A binder for this site on the glycolipid-binding domain-containing protein from Micromonospora faced a mixed surface. Valines and leucines lay among aspartates, serines and an arginine, across helices, strands and loops, so nonpolar patches had to be covered without burying polar groups unpaired.

Target sequence: MQINVTRWLSLVTRDAVASATASVGTTGPDGTVQHLSEHRLAAPGLLRWSYTVRDADGEVHRRCDGRHLVQVSGDGEQLSSPVPEEDSRDDPRYFYSWPAVVDAWLVELLRPVDLLSRVVVSAVTEPDATGLVHIDASPLGNEPSPYNGFALPDRRRLRIVLDPERGCLVAVTVSRVDRPPLTCRLTEFG

Starting minibinder, 65 residues: GWVKVVVVYRRPDGRLRIIQLYRREERADAVVRAVEAGDNRPMASPYNNTAGLEALAVKVVPVNL

A model of the two together, with the target as the first chain:
């Protein structure tokens, strides 16, 4: 297995995303694709971001302006929490940043190292004609947190499509025992 | 401030393992030097067993809050 500099640089994370849209869907036994949800993120910085999730039940919005984290639920209820200040021993502001608050799988599409550090990689292709790299991986074991990303340790397998030029994952397909495959795709990224 | 240290490791079975951890910025050079010398202990945590891993690449990324 071989590592090159372009793919290595794409594993290095980002703090800002002008815009990103991702869709989640499944494929049924007859090949029919079922759309489950759409997710949007705009994040000029780690503590300045907005995030919207839309599914069949409605829309939820979360945002942070550097001073407050705000969530607006589908029924219009608004909750606001102040962002704490940094102190000399830690920086609790991280937990208000978009990589900590937005659904982990969307963060992983935008910061490939966040997924790739939670798996064991079994195969990596050379870039194809369009420059995309295909990765086969399996989740690592025990995860005691409320992690909701691609690498849940439930015997799933992952096919990951990396765009090393843009430094993002354009798709992840999750193969689960006795369940339709789940595919998450980055449909807009700028 | 803080930085994220990312290391690409090779497992004894040849598969890749990537570990990322947050560290104080002033500690980053020492962590990098240790990893480059084959000492993986600075990258170990309760969730990241580094035994037997061979470092292939290491990078430091600032965290700008």
């Amino acid at each position: 297995m071989q590592i090159n500099v372009t793919r290595w640089l794409s594993l290095v994370t980002r703090d800002a995303v002008a815009s990103a849209t991702a869709s989640v869907g499944t494929t049924g036994p007859d090949g029919t694709v079922q759309h489950l949800s759409e997710h949007r993120l705009a994040a000029p910085g780690l503590l300045r971001w907005s995030y919207t999730v839309r599914d069949a039940d409605g829309e939820v919005h979360r945002r942070c302006d550097g001073r407050h984290l705000v969530q607006v639920s589908g029924d219009g209820e608004q909750l606001s929490s102040p962002v704490p200040e940094e102190d000399s021993r830690d920086d609790p502001r991280y937990f208000y940043s978009w990589p900590a608050v937005v659904d982990a799988w969307l963060v992983e599409l935008l910061r490939p190292v966040d997924l790739l550090s939670r798996v064991v990689v079994s195969a990596v292709t050379e870039p194809d004609a369009t420059g995309l790299v295909h990765i086969d991986a399996s989740p690592l074991g025990n995860e005691p947190s409320p992690y909701n990303g691609f690498a849940l340790p439930d015997r799933r397998r992952l096919r990951i499509v990396l765009d090393p030029e843009r430094g993002c994952l354009v798709a992840v397909t999750v193969s689960r025992v006795d369940r339709p495959p789940l595919t998450c795709r980055l449909t807009e990224f700028g | 401030g803080w930085v994220k240290v990312v290391v690409v490791y090779r497992r004894p079975d040849g598969r890749l393992r990537i570990i990322q951890l947050y560290r104080r910025e002033e500690r980053a050079d020492a962590v990098v030097r240790a990893v480059e010398a084959g000492d993986n202990r600075p990258m170990a945590s309760p969730y990241n067993n580094t035994a037997g891993l061979e470092a292939l690449a290491v990078k430091v990324v600032p965290v700008n809050l």

All structures and binding outcomes described here were computed, not measured. A script made each mutant from the baseline, the best design up to that point, and every mutation was in the binder.

## Mutant 1

The variant with valine 8 to leucine and asparagine 48 to aspartate was predicted to bind more weakly than the baseline. Neither Val8, on the first strand, nor Asn48, in a loop, had touched the target consistently. The mutant could not be placed reliably, and contacts did not explain the loss.

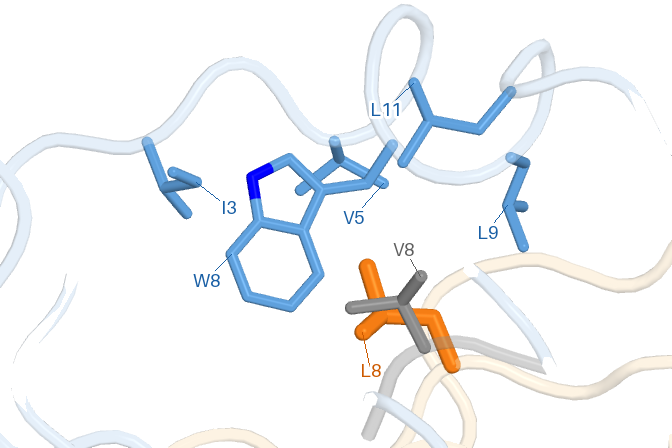
Valine 8 to leucine near target Val5, Trp8 and Leu9, with the old side chain gray, the new one orange and target residues blue. Each close-up shows one of several predicted models, with close polar atoms joined by dashes; only those that persist from model to model count as bonds in the text.

## Mutant 2

Applied to the baseline, lysine 4 to alanine and isoleucine 19 to arginine strongly disfavored predicted binding. Lys4 had formed a salt bridge with target Asp114, though close to the like charge of Arg111, while Ile19 had grazed target Ser117. Removing the bridge may have contributed, but no dependable pose emerged.

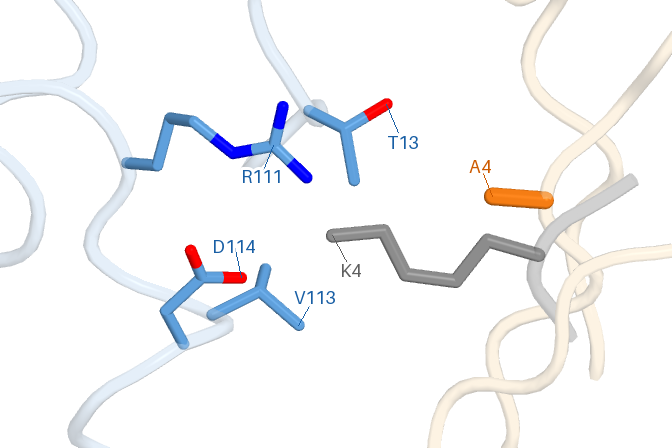
Lysine 4 to alanine near target Thr13, Arg111 and Asp114.

## Mutant 3

With tryptophan 2 to methionine, arginine 17 to tyrosine and arginine 24 to tyrosine, computed binding strength shrank sharply. Trp2 had skimmed the target loop around Asp90. On the second strand, Arg17 had rested on target Leu140, and Arg24 had hydrogen-bonded to the backbone of target Ser88 and Arg89. Tyrosine might not reproduce those bonds, although the new arrangement was uncertain.

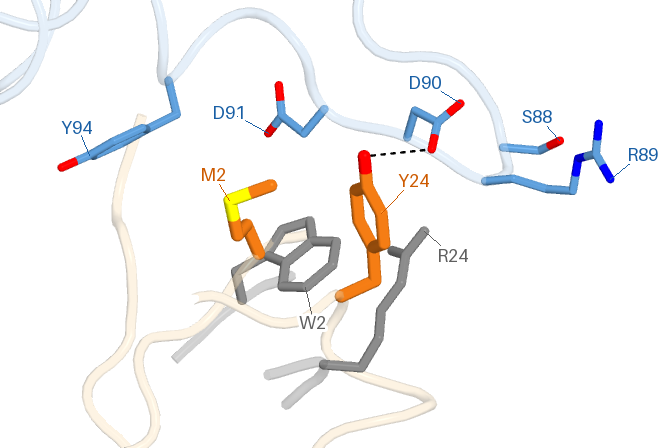
Arginine 24 to tyrosine and tryptophan 2 to methionine near target Ser88 through Asp91.

## Mutant 4

Modelled binding after valine 8 to leucine and alanine 57 to phenylalanine was weaker. Both mutations enlarged strand residues that had lacked steady target contacts. Without a trustworthy pose, the cause remained open.

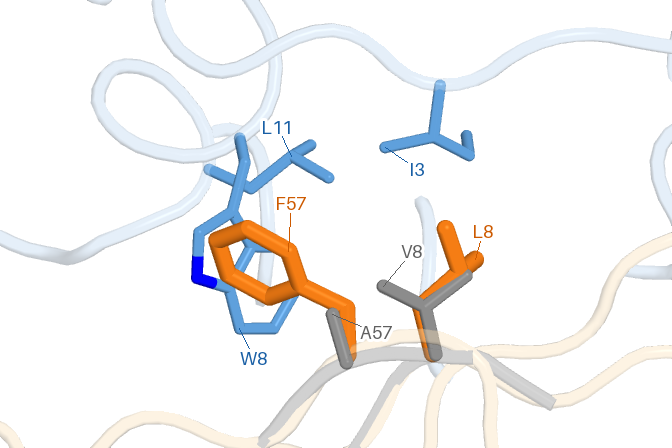
Alanine 57 to phenylalanine and valine 8 to leucine, overlaid on the baseline pose near target Ile3, Trp8 and Leu11.

## Mutant 5

The variant with arginine 11 to lysine, tyrosine 47 to phenylalanine and leucine 65 to isoleucine was expected to bind more weakly. Arg11 had contacted target Val120, Tyr47 target Pro144, and the terminal Leu65 a target patch including Leu46, Leu47 and Tyr94. Charges were preserved, yet placement became uncertain, suggesting that shape or hydrogen bonding mattered somewhere among these positions.

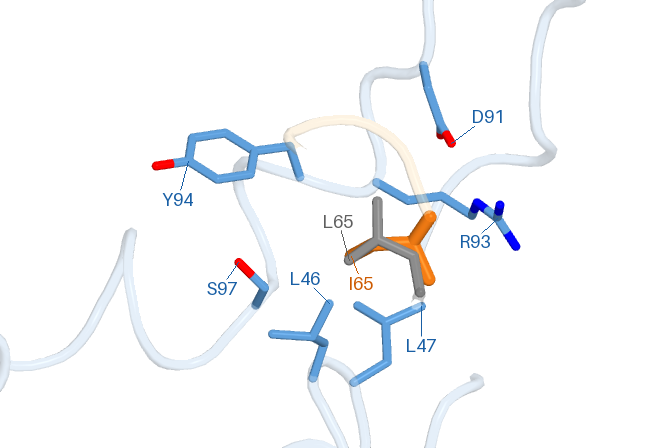
Leucine 65 to isoleucine near target Leu46, Leu47 and Tyr94.

## Mutant 6

Together, arginine 15 to lysine, leucine 56 to asparagine and valine 63 to isoleucine strongly disfavored modelled binding. Only Arg15 had made substantial contact, lying along target Val120, Val121 and Ser122. Lysine lacks arginine's flat guanidinium group and may have covered that strand less well, but no reliable pose showed this.

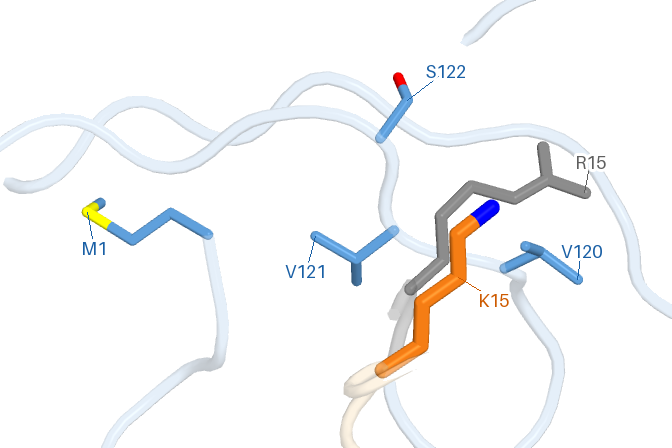
Arginine 15 to lysine near target Val120, Val121 and Ser122.

## Mutant 7

With valine 8 to arginine, arginine 11 to serine and proline 62 to glutamate, predicted binding strength fell greatly. The complex was poorly defined. Serine was probably too short to keep the contact with target Val120, and glutamate may have been repelled by target Asp15, which Pro62 had brushed.

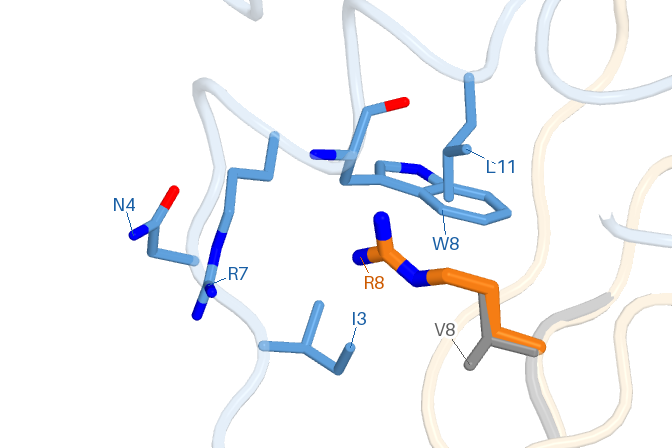
Valine 8 to arginine, overlaid on the baseline pose near target Arg7, Trp8 and Leu11.

## Mutant 8

Computed binding after valine 8 to leucine, leucine 56 to histidine and valine 61 to threonine was much weaker. Only Val61 had held a steady contact, with target Thr13. Making two third-strand residues more polar may have disturbed packing, though the mutant's position was unresolved.

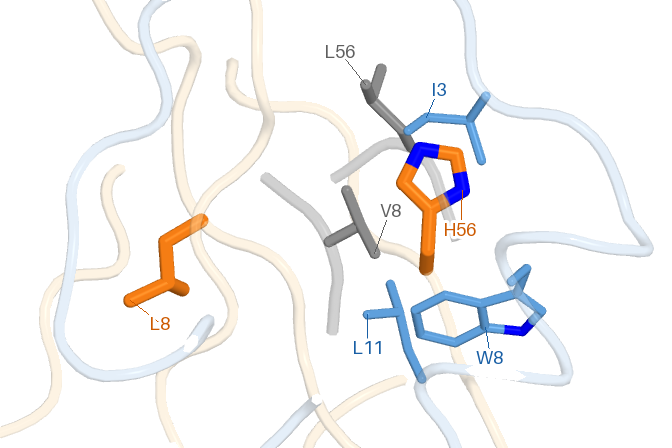
Valine 8 to leucine and leucine 56 to histidine, overlaid on the baseline pose near target Ile3, Trp8 and Leu11.

## Mutant 9

The variant with glycine 14 to tyrosine and leucine 65 to tyrosine was predicted to bind far more weakly, and it had no clear placement. Tyrosine may have crowded the site Leu65 had occupied beside target Leu46 and Leu47. Gly14 had made no steady contact, but replacing it could have strained the binder's backbone.

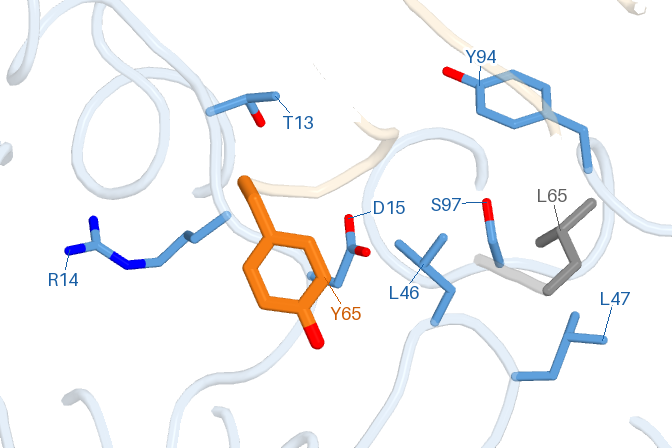
Leucine 65 to tyrosine, overlaid on the baseline pose near target Leu46, Leu47 and Tyr94.

## Mutant 10

Applied to the still unchanged baseline, valine 8 to leucine and tyrosine 22 to phenylalanine strongly favored predicted binding, and both were carried forward. The longer Leu8 reached a nonpolar target patch of Val5, Trp8 and Leu9. Phe22, lacking the hydroxyl, gave up hydrogen bonds to target Tyr94 and Arg111 and instead lay against Tyr94. Elsewhere, binder Trp2 settled onto target Asp90 and Asp91, while binder Lys4 lost its bridge to target Asp114.

Added hydrophobic burial plausibly helped. However, Leu8 had also appeared in three weaker mutants, and neither mutation was tested alone.

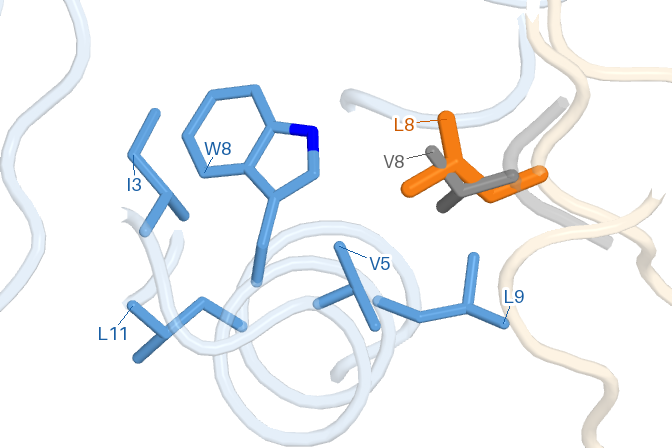
Valine 8 to leucine near target Val5, Trp8 and Leu9.

## Mutant 11

With isoleucine 19 to lysine and asparagine 48 to aspartate, modelled binding strength shrank sharply. Both mutations introduced charge at positions without steady target contacts. No convincing pose resulted, and the contacts offered no explanation.

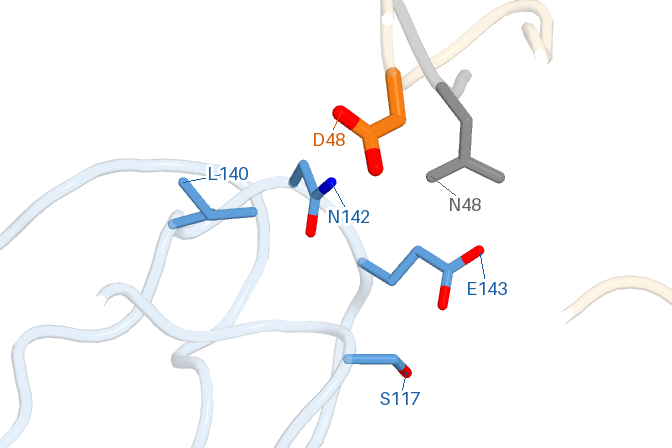
Asparagine 48 to aspartate near target Leu140, Asn142 and Glu143.

## Mutant 12

Predicted binding after glutamine 20 to methionine and phenylalanine 22 to threonine was much weaker. Met20 still touched target Val113 and Asp114 but lacked the amide that had hydrogen-bonded to Asp114. The small Thr22 no longer reached target Tyr94. Either loss on the second strand could have been responsible.

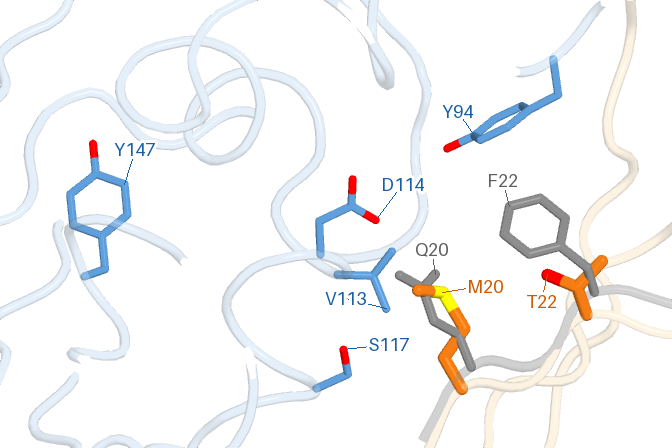
Glutamine 20 to methionine and phenylalanine 22 to threonine near target Tyr94, Val113 and Asp114.

## Mutant 13

The variant with lysine 4 to proline and arginine 15 to lysine was expected to bind far more weakly, and its placement was unreliable. Proline removed a like charge near target Arg111 but, lacking a backbone amide hydrogen, may have disrupted the first strand. Lysine again replaced the arginine that lay against target Val120 and Ser122.

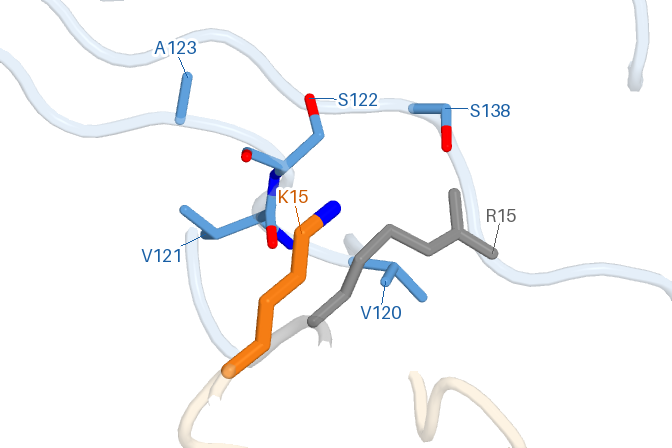
Arginine 15 to lysine, overlaid on the baseline pose near target Val120 and Ser122.

## Mutant 14

Together, glutamine 20 to glycine and alanine 57 to glutamine strongly disfavored computed binding. Glycine left no side chain to meet target Val113 and Asp114, and glutamine put a larger, polar group where Ala57 had touched target Val5. Both were plausible costs, although the pose was undetermined.

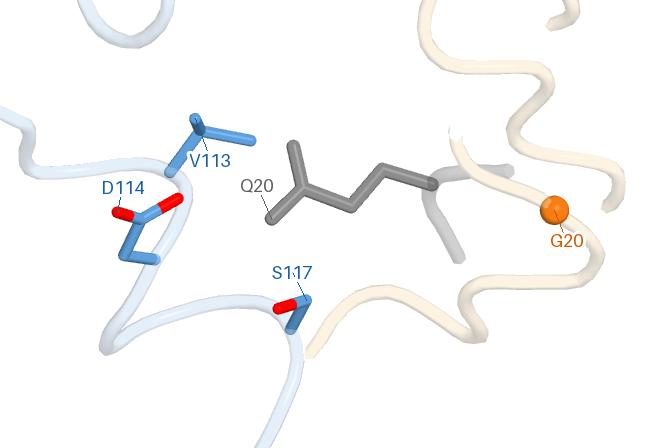
Glutamine 20 to glycine, overlaid on the baseline pose near target Val113, Asp114 and Ser117.

## Mutant 15

With leucine 8 to valine and valine 58 to tyrosine, predicted binding strength dropped greatly. Val8 kept target Leu9 but lost Val5 and Trp8, although binder Leu16 and Ile18 now touched that tryptophan. Position 58 only grazed target Leu9 with either residue. This pointed to leucine's extra reach, without excluding a cost from Tyr58.

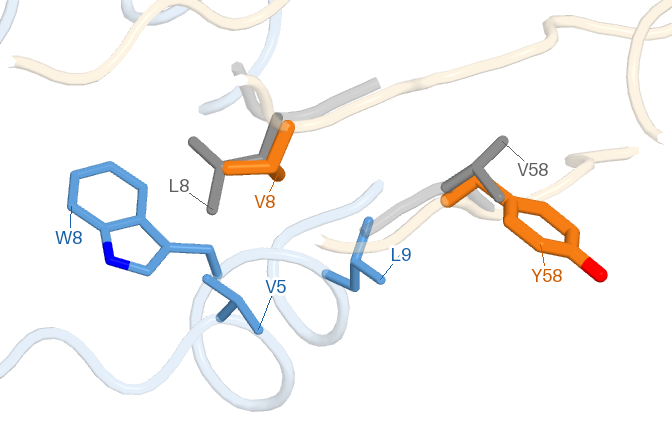
Leucine 8 to valine and valine 58 to tyrosine near target Val5, Trp8 and Leu9.

## Mutant 16

Modelled binding after arginine 23 to valine, asparagine 48 to aspartate and threonine 50 to aspartate was stronger, and this mutant became the baseline. None of these positions steadily touched the target before or after. Binder Arg17 gained contact with target Val120, and binder Trp2 lost target Asp91. The benefit may have been indirect, through valine's preference for strands or the more negative overall charge.

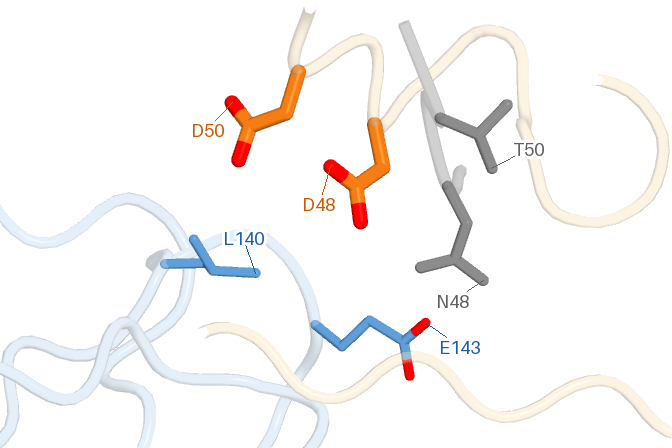
Asparagine 48 to aspartate and threonine 50 to aspartate near target Leu140 and Glu143.

## Mutant 17

The variant with isoleucine 19 to lysine, arginine 27 to aspartate and serine 45 to aspartate was predicted to bind more strongly, and all three mutations were kept. Lys19 only brushed target Ser117, while the helical Asp27 and loop Asp45 made no steady contact. The pose shifted, however. Binder Arg17 left target Val120 and hydrogen-bonded to the backbone of Ser117, and binder Tyr47 gained packing and a hydrogen bond with target Arg118. Lys19 and Asp48 had fared poorly together in mutant 11, so their effect apparently depended on the surrounding sequence.

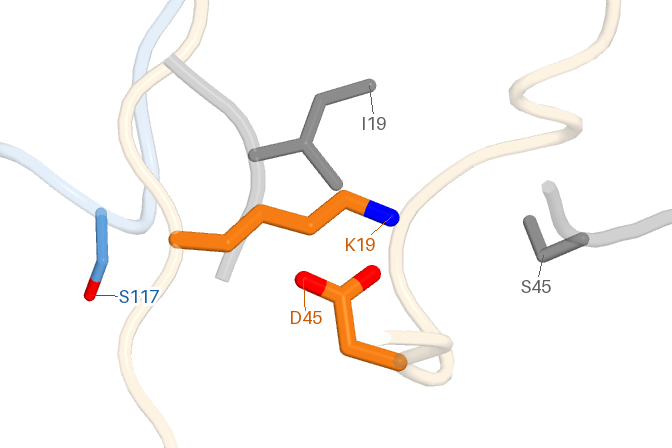
Isoleucine 19 to lysine and serine 45 to aspartate, with target Ser117.

## The final design and the target's preferences

Mutant 17 was the best design overall. It combined the mutations of mutants 10, 16 and 17, had a confidently modelled interface, and was predicted to bind far better than the start.

Final sequence: GWVKVVVLYRRPDGRLRIKQLFVREEDADAVVRAVEAGDNRPMADPYDNDAGLEALAVKVVPVNL

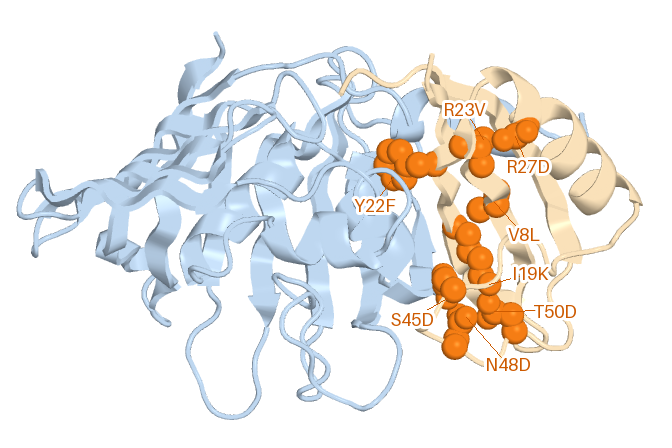
The final complex, with the target pale blue, the binder pale orange and side chains differing from the start as orange spheres.

The predictions favored an interface centered on the binder's second strand. There, Leu16 made a backbone hydrogen bond with target Val121, the nonpolar Ile18 met target Leu116, and the amide of Gln20 bonded to target Asp114. Long arginines at binder positions 11, 15 and 17 covered target Val120, Ser122 and Leu140. Around this center, the favored binder had leucines at 8 and 65 for target Val5 and Leu46, tryptophan at 2 for target Asp90, lysine at 4 for a salt bridge with target Asp15, and tyrosine at 47 for target Arg118. It also retained Phe22, though without a steady final contact, and carried added negative charge away from the contacts.

The predictions disfavored mutants that shortened Leu8, removed the Gln20 amide, replaced the interface arginines or Leu65, or introduced proline or glycine into the contacting strands. Because mutations always came in groups, these preferences applied more securely to combinations than to single residues.